Editing a Nanobody Against a Bacterial ATPase

The nanobody covered a patch of a bacterial ATPase made up of an exposed strand, the loop leading into it and parts of nearby helices. This surface mixed charged side chains with nonpolar proline, alanine and leucine, and the strand offered its backbone for hydrogen bonding.

Target sequence: MSEEKPSLKIVRRLKASPARVYAAWTRPELMARWWGPDAGPVLSAEADPRVGGGFRVVFQTLDGETHDCRGEYRQVEVDRKLVFTWEWVTLPERRSLVTIQLRPLEAGTEMTFTHAQFSDEAARDGHHAGWSGAFEKLDSLVAELEGADVGD

Starting nanobody: EVQLVESGGGLVEAGGSLRLSCVASGLTSSIAGMAWFRQVPGQEREFVSHIWWDSDTTYYADSVKGRFTISRDNAKNAMYLQMNELKPDDTAVYYCAALVLIKGPSGLYKVKLFWGQGTQVTVSS

Here is the predicted structure of the unmutated complex.
């Protein structure tokens, strides 16, 4: 019997350079603008995007619930790739793994997002929905940054 | 020390309007964005709306969408909430919050919310 843990993969084309997409994943002030599944606010964010560094994001969803997640960076390739663990602070035994790969396109970035090693299919499906909502905000954020900032 | 001072609360009949203001002072760090929350006694603070300090992108809780409008004036370090078509369910203490970019001892950046003291809004039926 296979013990393959559930996973999800989302491929998304973003209207911004790999550097801007990478910054949106690694700078706390930018993470605060898109993290979370809906329009609810991020209450705090911190990140140390180096191997062995950590991140933690606390956000509130529109239903009023507060969510507290954290992880540790396992691979960091500036503007190209991130690998980090992911867990709810209240459920550390359900740690999972995120891989983000950024490929430059002629007019933007192709982001391949993989979230793997979920404890069960319900967790996988819940995160798929959550990330899909968050990525709509990410699309808007990085497009805004690309249009406003010409000095890179 | 960052201080946030709300004003503009009060008593209004259902269907009426109020405009809340929040002014930030004591800033030694950059504001990333500002927000309104509200709280009914015995309940957790509920998100109402927020705006980023470097864009006009705004967000609203579903219960206020279409009735409330958030805005900012960076020159005055001020944020506003125009509340139209008020309902008794909008009765609460309204809190201003600022998301401030902080540089820690190691040089790493983080963001954290700071809170005002609140202003009461009461909507009579």
């Amino acid at each position: 019997m296979s013990e393959e843990k559930p996973s999800l993969k989302i491929v998304r084309r973003l209207k911004a350079s790999p550097a801007r997409v990478y910054a949106a994943w690694t700078r706390p002030e930018l993470m605060a603008r898109w993290w979370g599944p809906d329009a609810g606010p991020v209450l705090s964010a911190e990140a140390d995007p180096r191997v062995g560094g950590g991140f933690r994001v606390v956000f509130q969803t529109l239903d009023g619930e507060t969510h507290d997640c954290r992880g540790e960076y396992r691979q960091v390739e500036v503007d190209r790739k991130l690998v980090f663990t992911w867990e709810w602070v209240t459920l550390p035994e359900r740690r999972s793994l995120v891989t983000i790969q950024l490929r430059p396109l002629e007019a933007g970035t192709e982001m391949t997002f993989t979230h793997a090693q979920f404890s069960d299919e319900a967790a996988r499906d819940g995160h798929h929905a959550g990330w899909s909502g968050a990525f709509e905000k990410l699309d808007s954020l990085v497009a805004e940054l690309e249009g406003a900032d010409v000095g890179d | 020390e960052v201080q946030l001072v709300e004003s503009g609360g009060g008593l209004v009949e259902a269907g009426g309007s109020l405009r809340l203001s929040c002014v930030a002072s004591g800033l030694t760090s950059s504001i990333a964005g500002m927000a309104w929350f509200r709280q009914v006694p015995g309940q957790e603070r509920e998100f109402v709306s927020h705006i980023w300090w470097d864009s006009d992108t705004t967000y609203y809780a579903d219960s206020v969408k279409g009735r409330f409008t958030i805005s900012r004036d960076n020159a005055k370090n001020a944020m506003y909430l125009q509340m139209n078509e008020l309902k008794p369910d909008d009765t609460a203490v309204y809190y201003c919050a600022a998301l401030v970019l902080i540089k820690g001892p190691s040089g790493l950046y983080k963001v954290k919310l700071f809170w005002g003291q609140g202003t009461q809004v009461t909507v009579s039926s």

Numbering is sequential along each chain, with no antibody scheme. The nanobody made contact mainly through its framework and two binding loops, CDR2 and CDR3. All structures, and all verdicts on whether binding rose, fell or held, were computed rather than measured. Each mutant was made from the running best, initially the starting nanobody.

1. Valine 111 in CDR3 was changed to aspartate. The valine had rested against target Pro28, Glu29 and Ala45, sharing a backbone hydrogen bond with Ala45. Against the running best, the mutant lost heavily on predicted affinity. It could not be placed reliably, perhaps because aspartate brought negative charge into a snug site beside target Glu29.

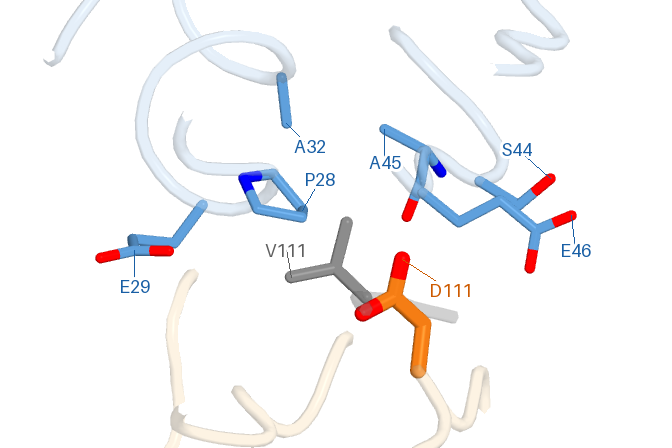
Valine 111 to aspartate, overlaid on the earlier pose, with the old side chain gray, the new one orange and target residues, including Pro28, Glu29 and Ala45, blue. Only one of the repeated predictions is pictured each time, with dashes for its possible hydrogen bonds; the text counts only contacts that most of the models share.

2. This mutant changed aspartate 54 to arginine, leucine 99 to isoleucine and leucine 101 to histidine. In CDR2, Asp54 had formed a salt bridge with target Arg33; in CDR3, Leu99 had grazed target Ala32, Val42 and Leu43, and Leu101 had met target Glu29. It was predicted to be a much weaker binder than the running best. No dependable pose emerged; repulsion between the arginines may have contributed.

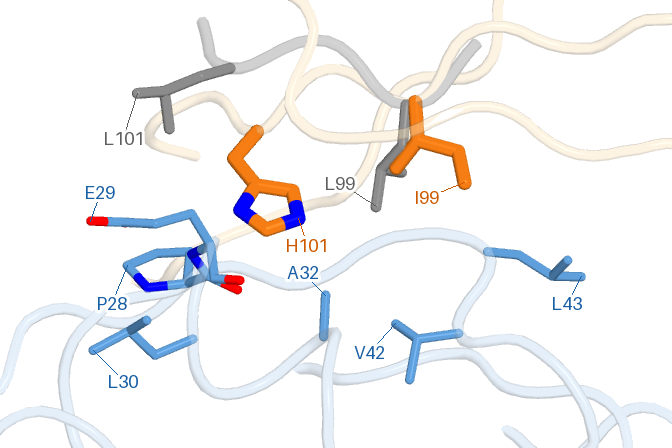
Leucine 101 to histidine and leucine 99 to isoleucine, overlaid on the earlier pose near target Glu29, Ala32 and Leu43.

3. Leucine 108, which lay against target Asp48 from CDR3, was changed to glycine. In modelled binding, the advantage went to the running best. The mutant's placement was uncertain, and glycine may have made the loop too flexible.

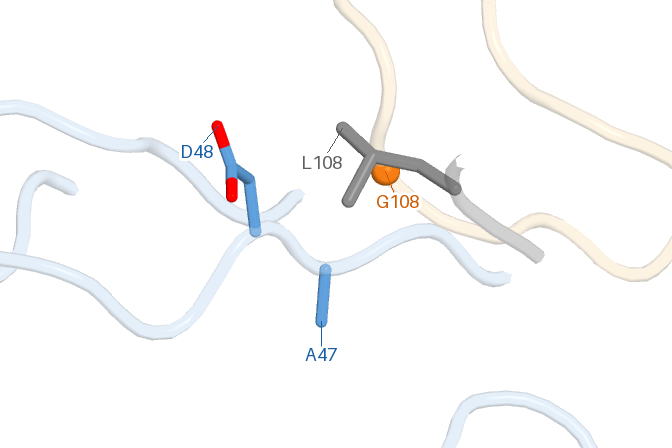
Leucine 108 to glycine, beside target Ala47 and Asp48.

4. Serine 55 to tyrosine and threonine 57 to histidine, both in CDR2, accompanied leucine 101 to asparagine. Ser55 had hydrogen-bonded to target Glu144, which Thr57 only brushed, and Leu101 had met target Glu29. Together the edits decreased predicted affinity. Without a trustworthy pose, the loss could not be traced to any one of them.

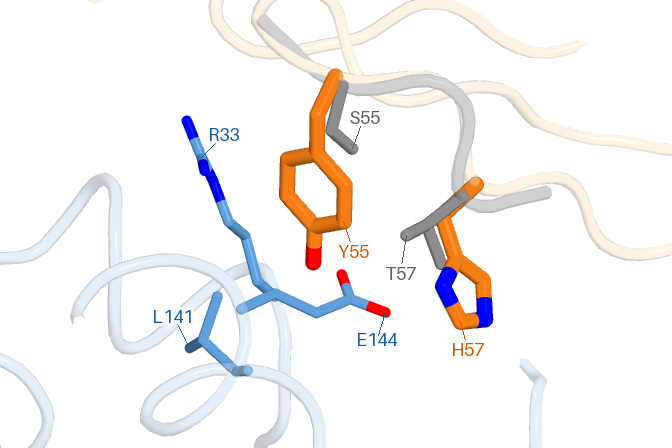
Serine 55 to tyrosine and threonine 57 to histidine, near target Arg33, Leu141 and Glu144.

5. Tryptophan 52 to phenylalanine was combined with threonine 57 to glycine and leucine 101 to phenylalanine. Trp52 in CDR2 had covered target Ala32 and Arg33, while the other two lay by target Glu144 and Glu29, respectively. The model estimated that binding diminished greatly. The pose was unresolved, though a smaller ring at 52 might have covered the helix less well.

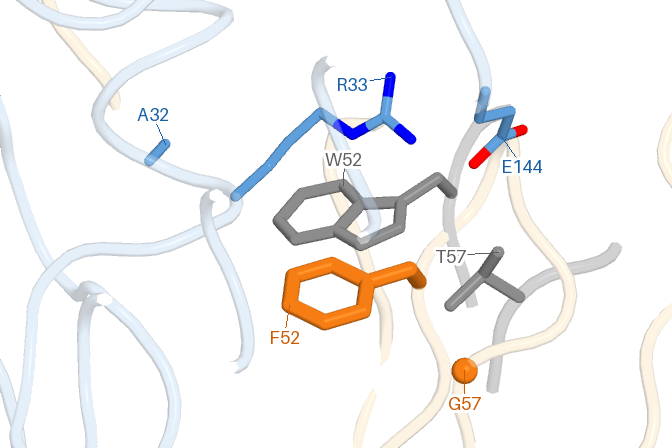
Tryptophan 52 to phenylalanine and threonine 57 to glycine, near target Ala32, Arg33 and Glu144.

6. The edits were tyrosine 59 to tryptophan in CDR2, with tyrosine 109 to leucine and leucine 113 to glutamate in CDR3. Tyr59 had touched target Ala39, Tyr109 had skimmed target Pro28, Glu46 and Ala47, and Leu113 had held target Leu43 through packing and a backbone hydrogen bond. The mutant lost by a wide margin on computed affinity. It had no clear placement; a charge beside nonpolar Leu43 was one possible cause.

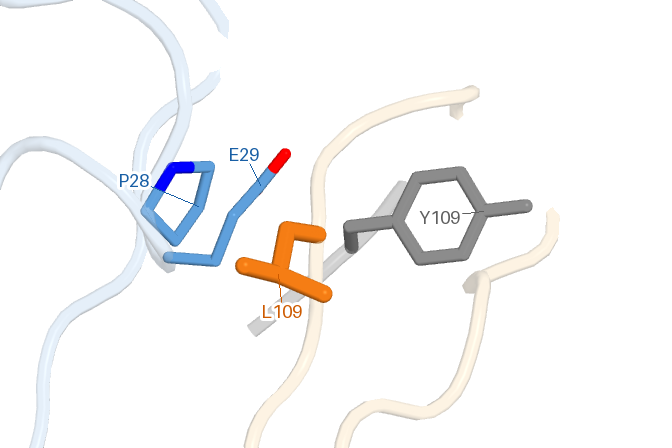
Tyrosine 109 to leucine, overlaid on the earlier pose near target Pro28 and Glu29.

7. Aspartate 54 to tryptophan, threonine 57 to isoleucine and valine 111 to alanine altered the residues facing target Arg33, Glu144 and the Pro28 site, respectively. Versus the running best, this mutant was expected to bind far more weakly. Its pose was doubtful, and the cost of removing the salt bridge could not be separated from that of the other edits.

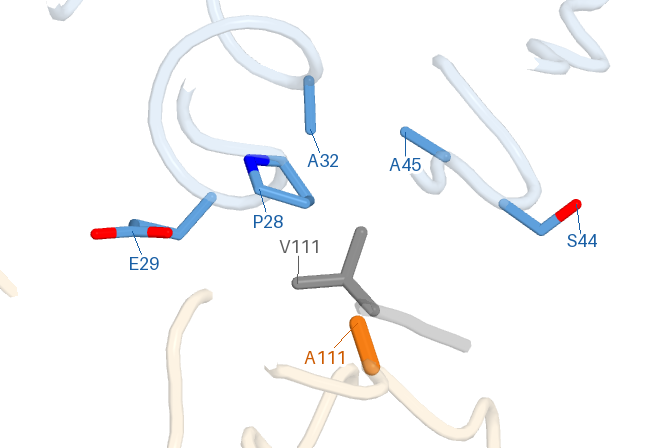
Valine 111 to alanine, overlaid on the earlier pose near target Pro28, Glu29 and Ala45.

8. Serine 55, the hydrogen-bond partner of target Glu144, was changed to phenylalanine. The advantage in predicted binding went to the mutant, which became the running best. The ring lay against target Arg33, Glu144 and Leu145, and framework Arg45 gained a backbone hydrogen bond to target Gln60. Covering the leucine and the carbon stems of the charged residues probably outweighed serine's lost bond.

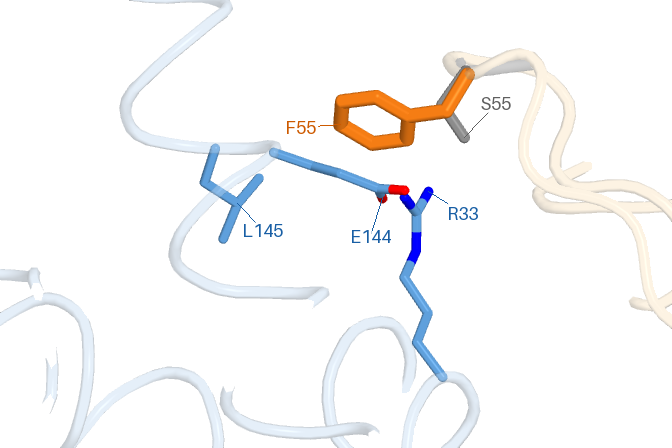
Serine 55 to phenylalanine, among target Arg33, Glu144 and Leu145.

9. Valine 111, now touching target Pro28, Glu29, Ser44 and Ala45, was changed to alanine on its own. The edit sharply decreased modelled affinity. No reliable pose remained, suggesting that valine's two methyl groups supplied packing this design depended on.

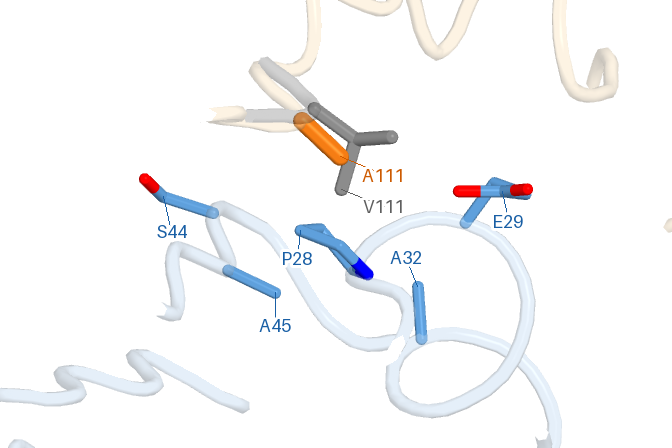
Valine 111 to alanine, near target Pro28, Glu29, Ser44 and Ala45.

10. Leucine 113, paired with target Leu43, was changed to asparagine. The model estimated that this diminished binding. Both the backbone hydrogen bond and the packing survived, so the polar amide was probably a poorer neighbor for the target's leucine.

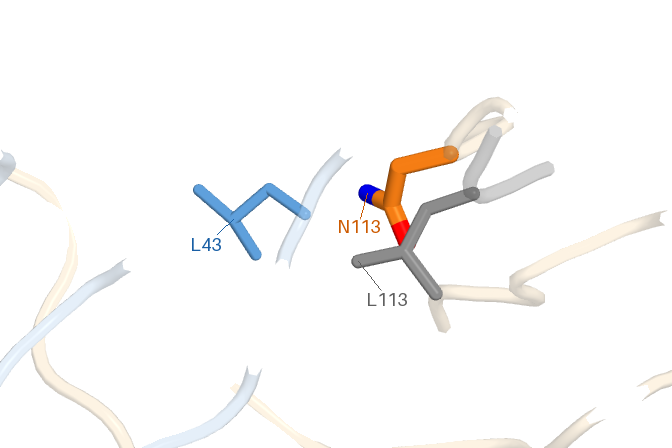
Leucine 113 to asparagine, beside target Leu43.

11. Tyrosine 59 to glutamine joined leucine 99 to isoleucine and leucine 101 to histidine. Tyr59 had rested on target Ala39, Leu99 had grazed target Ala32, Val42 and Leu43, and Leu101 now only brushed target Glu29. Against the running best, the mutant lost badly on predicted affinity. It could not be positioned with confidence. Both leucine edits recurred from mutant 2, but neither was tested alone.

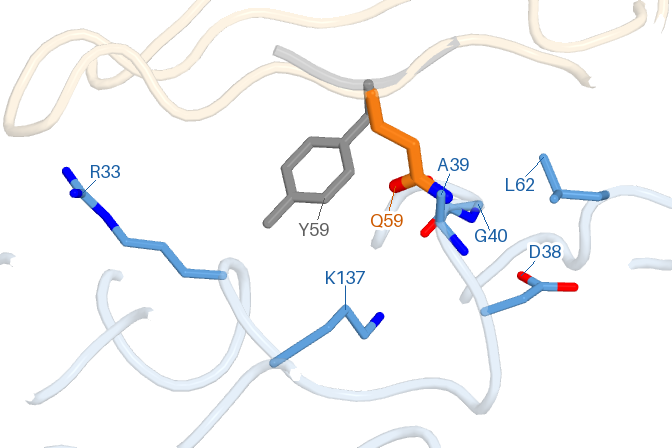
Tyrosine 59 to glutamine, overlaid on the earlier pose near target Asp38, Ala39 and Gly40.

12. Leucine 108, against target Asp48, was changed to serine. The mutant was predicted to bind about as well as the running best, and was not kept. Serine still met Asp48, and binder Tyr109 gained a backbone hydrogen bond with target Ala47. A large side chain thus seemed unnecessary here, although glycine had fared worse.

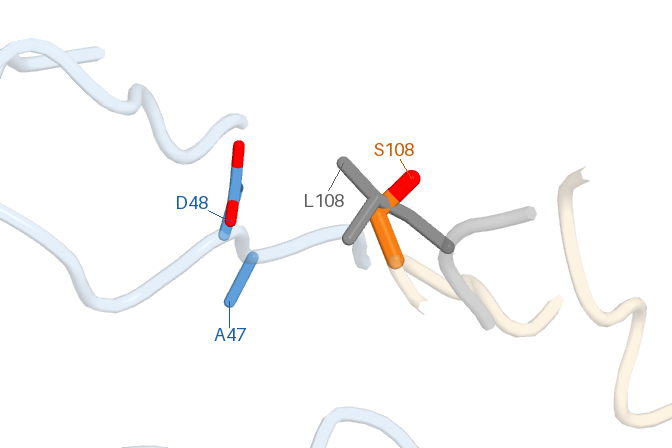
Leucine 108 to serine, beside target Ala47 and Asp48.

13. Glycine 104, a CDR3 residue with no consistent target contact, was changed to leucine. Computed binding gave a large advantage to the mutant, which became the running best. Leu104 only grazed target Glu46. Binder Phe55 reached target Ala148, Leu113 reached target Pro41, and Phe47 traded target Pro41 for Ala39, while binder Phe37 and Arg45 lost target Leu43 and Gln60, respectively. These contacts did not readily explain the gain; replacing glycine may have steadied the loop.

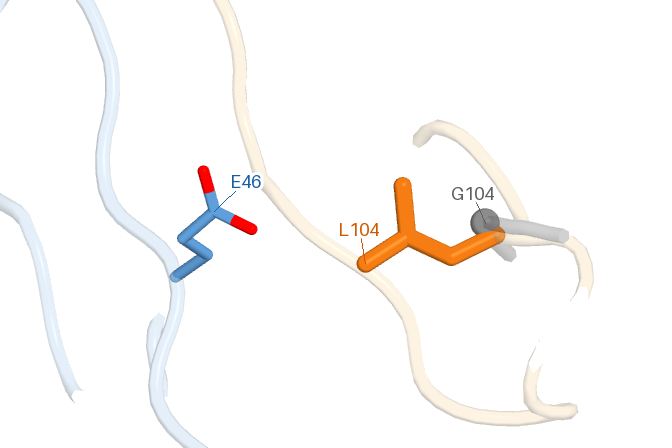
Glycine 104 to leucine, near target Glu46.

14. Valine 111, still against target Pro28, Glu29 and Ala45, was changed to alanine in this new background. Predicted affinity decreased steeply. Alanine kept the Pro28 contact and the backbone bond but no longer packed against Glu29 or Ala45, a likely source of the loss. The contact shifts seen elsewhere in mutant 13 also reversed.

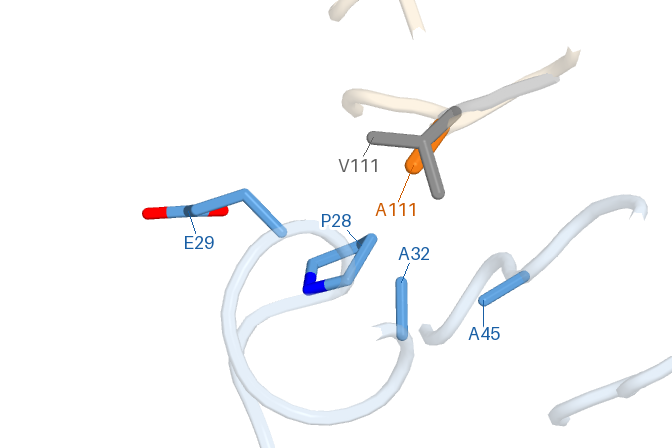
Valine 111 to alanine, near target Pro28, Glu29, Ala32 and Ala45.

15. Alanine 32 to phenylalanine in CDR1 came with leucine 108 to lysine and lysine 110 to leucine in CDR3. Binder Ala32 had brushed target Glu29, while Leu108 and Lys110 had lain against target Asp48 and Glu46. The model estimated that binding diminished. The pose shifted, with Phe32 meeting target Glu29 and Ala32, and Leu110 still on Glu46. Lys108 formed a salt bridge with Asp48 but approached target Arg50, whose like charge may have offset the benefit.

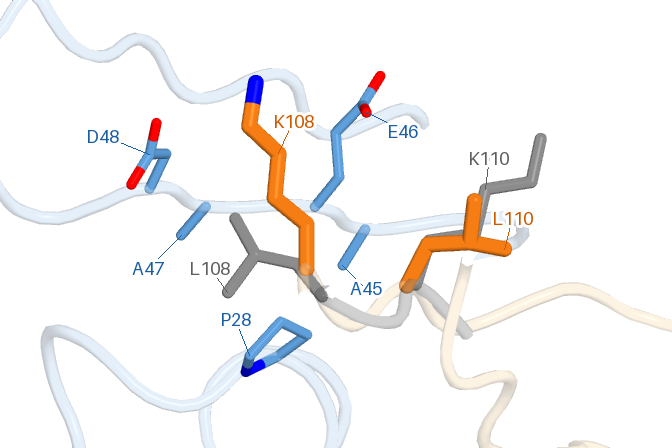
Lysine 110 to leucine and leucine 108 to lysine, along target Glu46, Ala47 and Asp48.

16. Valine 111, seated among target Pro28, Glu29 and Ala45, was changed to glycine. The mutant lost heavily to the running best on modelled affinity. No convincing pose was found; glycine presumably removed packing and loosened the backbone that paired with the target strand.

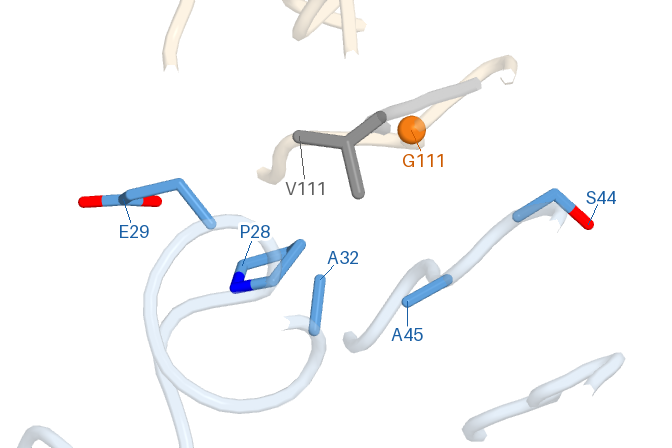
Valine 111 to glycine, overlaid on the earlier pose near target Pro28, Glu29 and Ala45.

17. Lysine 112 in CDR3, in slight contact with target Leu43 and Ser44, was changed to alanine. Versus the running best, the mutant was predicted to be the weaker binder. Local contacts were unchanged, suggesting an indirect effect. Framework contacts rearranged, binder Asp54 lost its salt bridge to target Arg33, and Phe55 lost target Leu145.

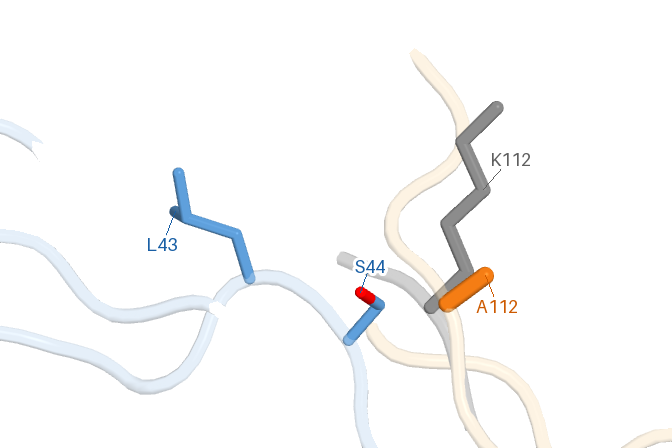
Lysine 112 to alanine, beside target Leu43 and Ser44.

18. Alanine 32 to leucine was combined with valine 111 to alanine and lysine 112 to alanine. Binder Ala32 had brushed target Glu29, Val111 had met target Pro28, Glu29 and Ala45, and Lys112 had skimmed target Leu43 and Ser44. The advantage in predicted binding went to the mutant, which became the running best. Leu32 now pressed against Glu29, Ala111 kept Pro28 and its backbone bond, and the framework regained target Pro41, Leu43 and Gln60 contacts. Since each alanine edit had lost alone, Leu32 may have compensated by covering Glu29, but it was never tested separately.

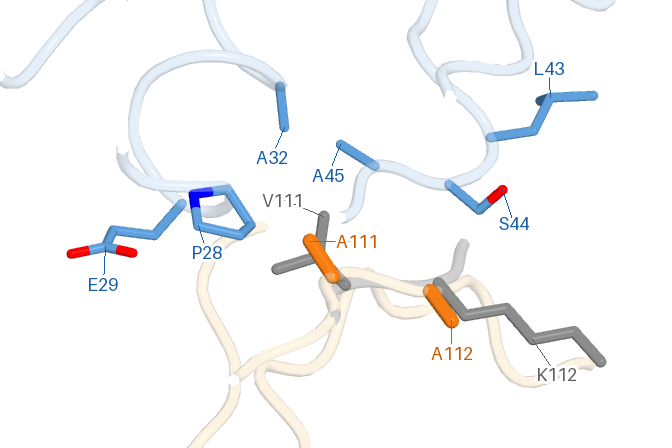
Valine 111 to alanine and lysine 112 to alanine, near target Pro28, Glu29, Leu43 and Ala45.

Mutant 18 was the best design overall, carrying Leu32, Phe55, Leu104, Ala111 and Ala112. It was predicted to bind far better than the starting nanobody, with a confidently modelled interface.

Final nanobody: EVQLVESGGGLVEAGGSLRLSCVASGLTSSILGMAWFRQVPGQEREFVSHIWWDFDTTYYADSVKGRFTISRDNAKNAMYLQMNELKPDDTAVYYCAALVLIKLPSGLYKAALFWGQGTQVTVSS

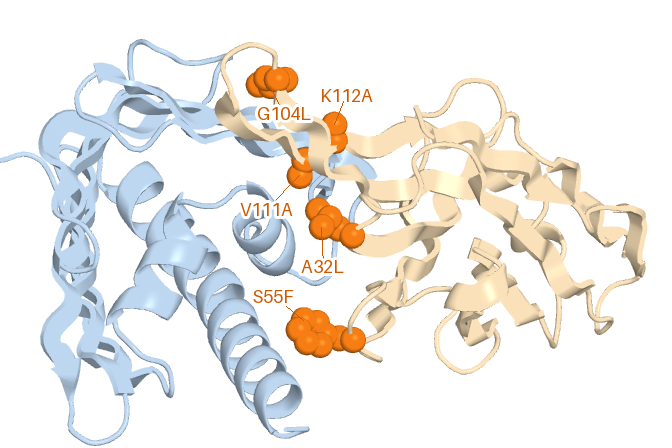
The final complex, with the target pale blue, the nanobody pale orange and side chains that differ from the start as orange spheres.

The predictions favored a binder whose backbone at 111 and 113 paired with target Ala45 and Leu43, with nonpolar leucine at 113 and framework phenylalanines over target Pro41. They favored phenylalanine at 55 against target Arg33 and Glu144, and leucine over glycine at 104. Trp52 and Asp54 stayed beside target Arg33, Tyr59 beside target Ala39 and Leu101 beside target Glu29, although these were varied only in combinations. Position 108 accepted leucine or serine.

Target Pro28 and Glu29 appeared to need nonpolar cover, either from Val111 or from Leu32 together with alanines at 111 and 112. The predictions argued against making either alanine edit alone, and against aspartate at 111, a polar side chain at 113, and glycine at 108 or 111.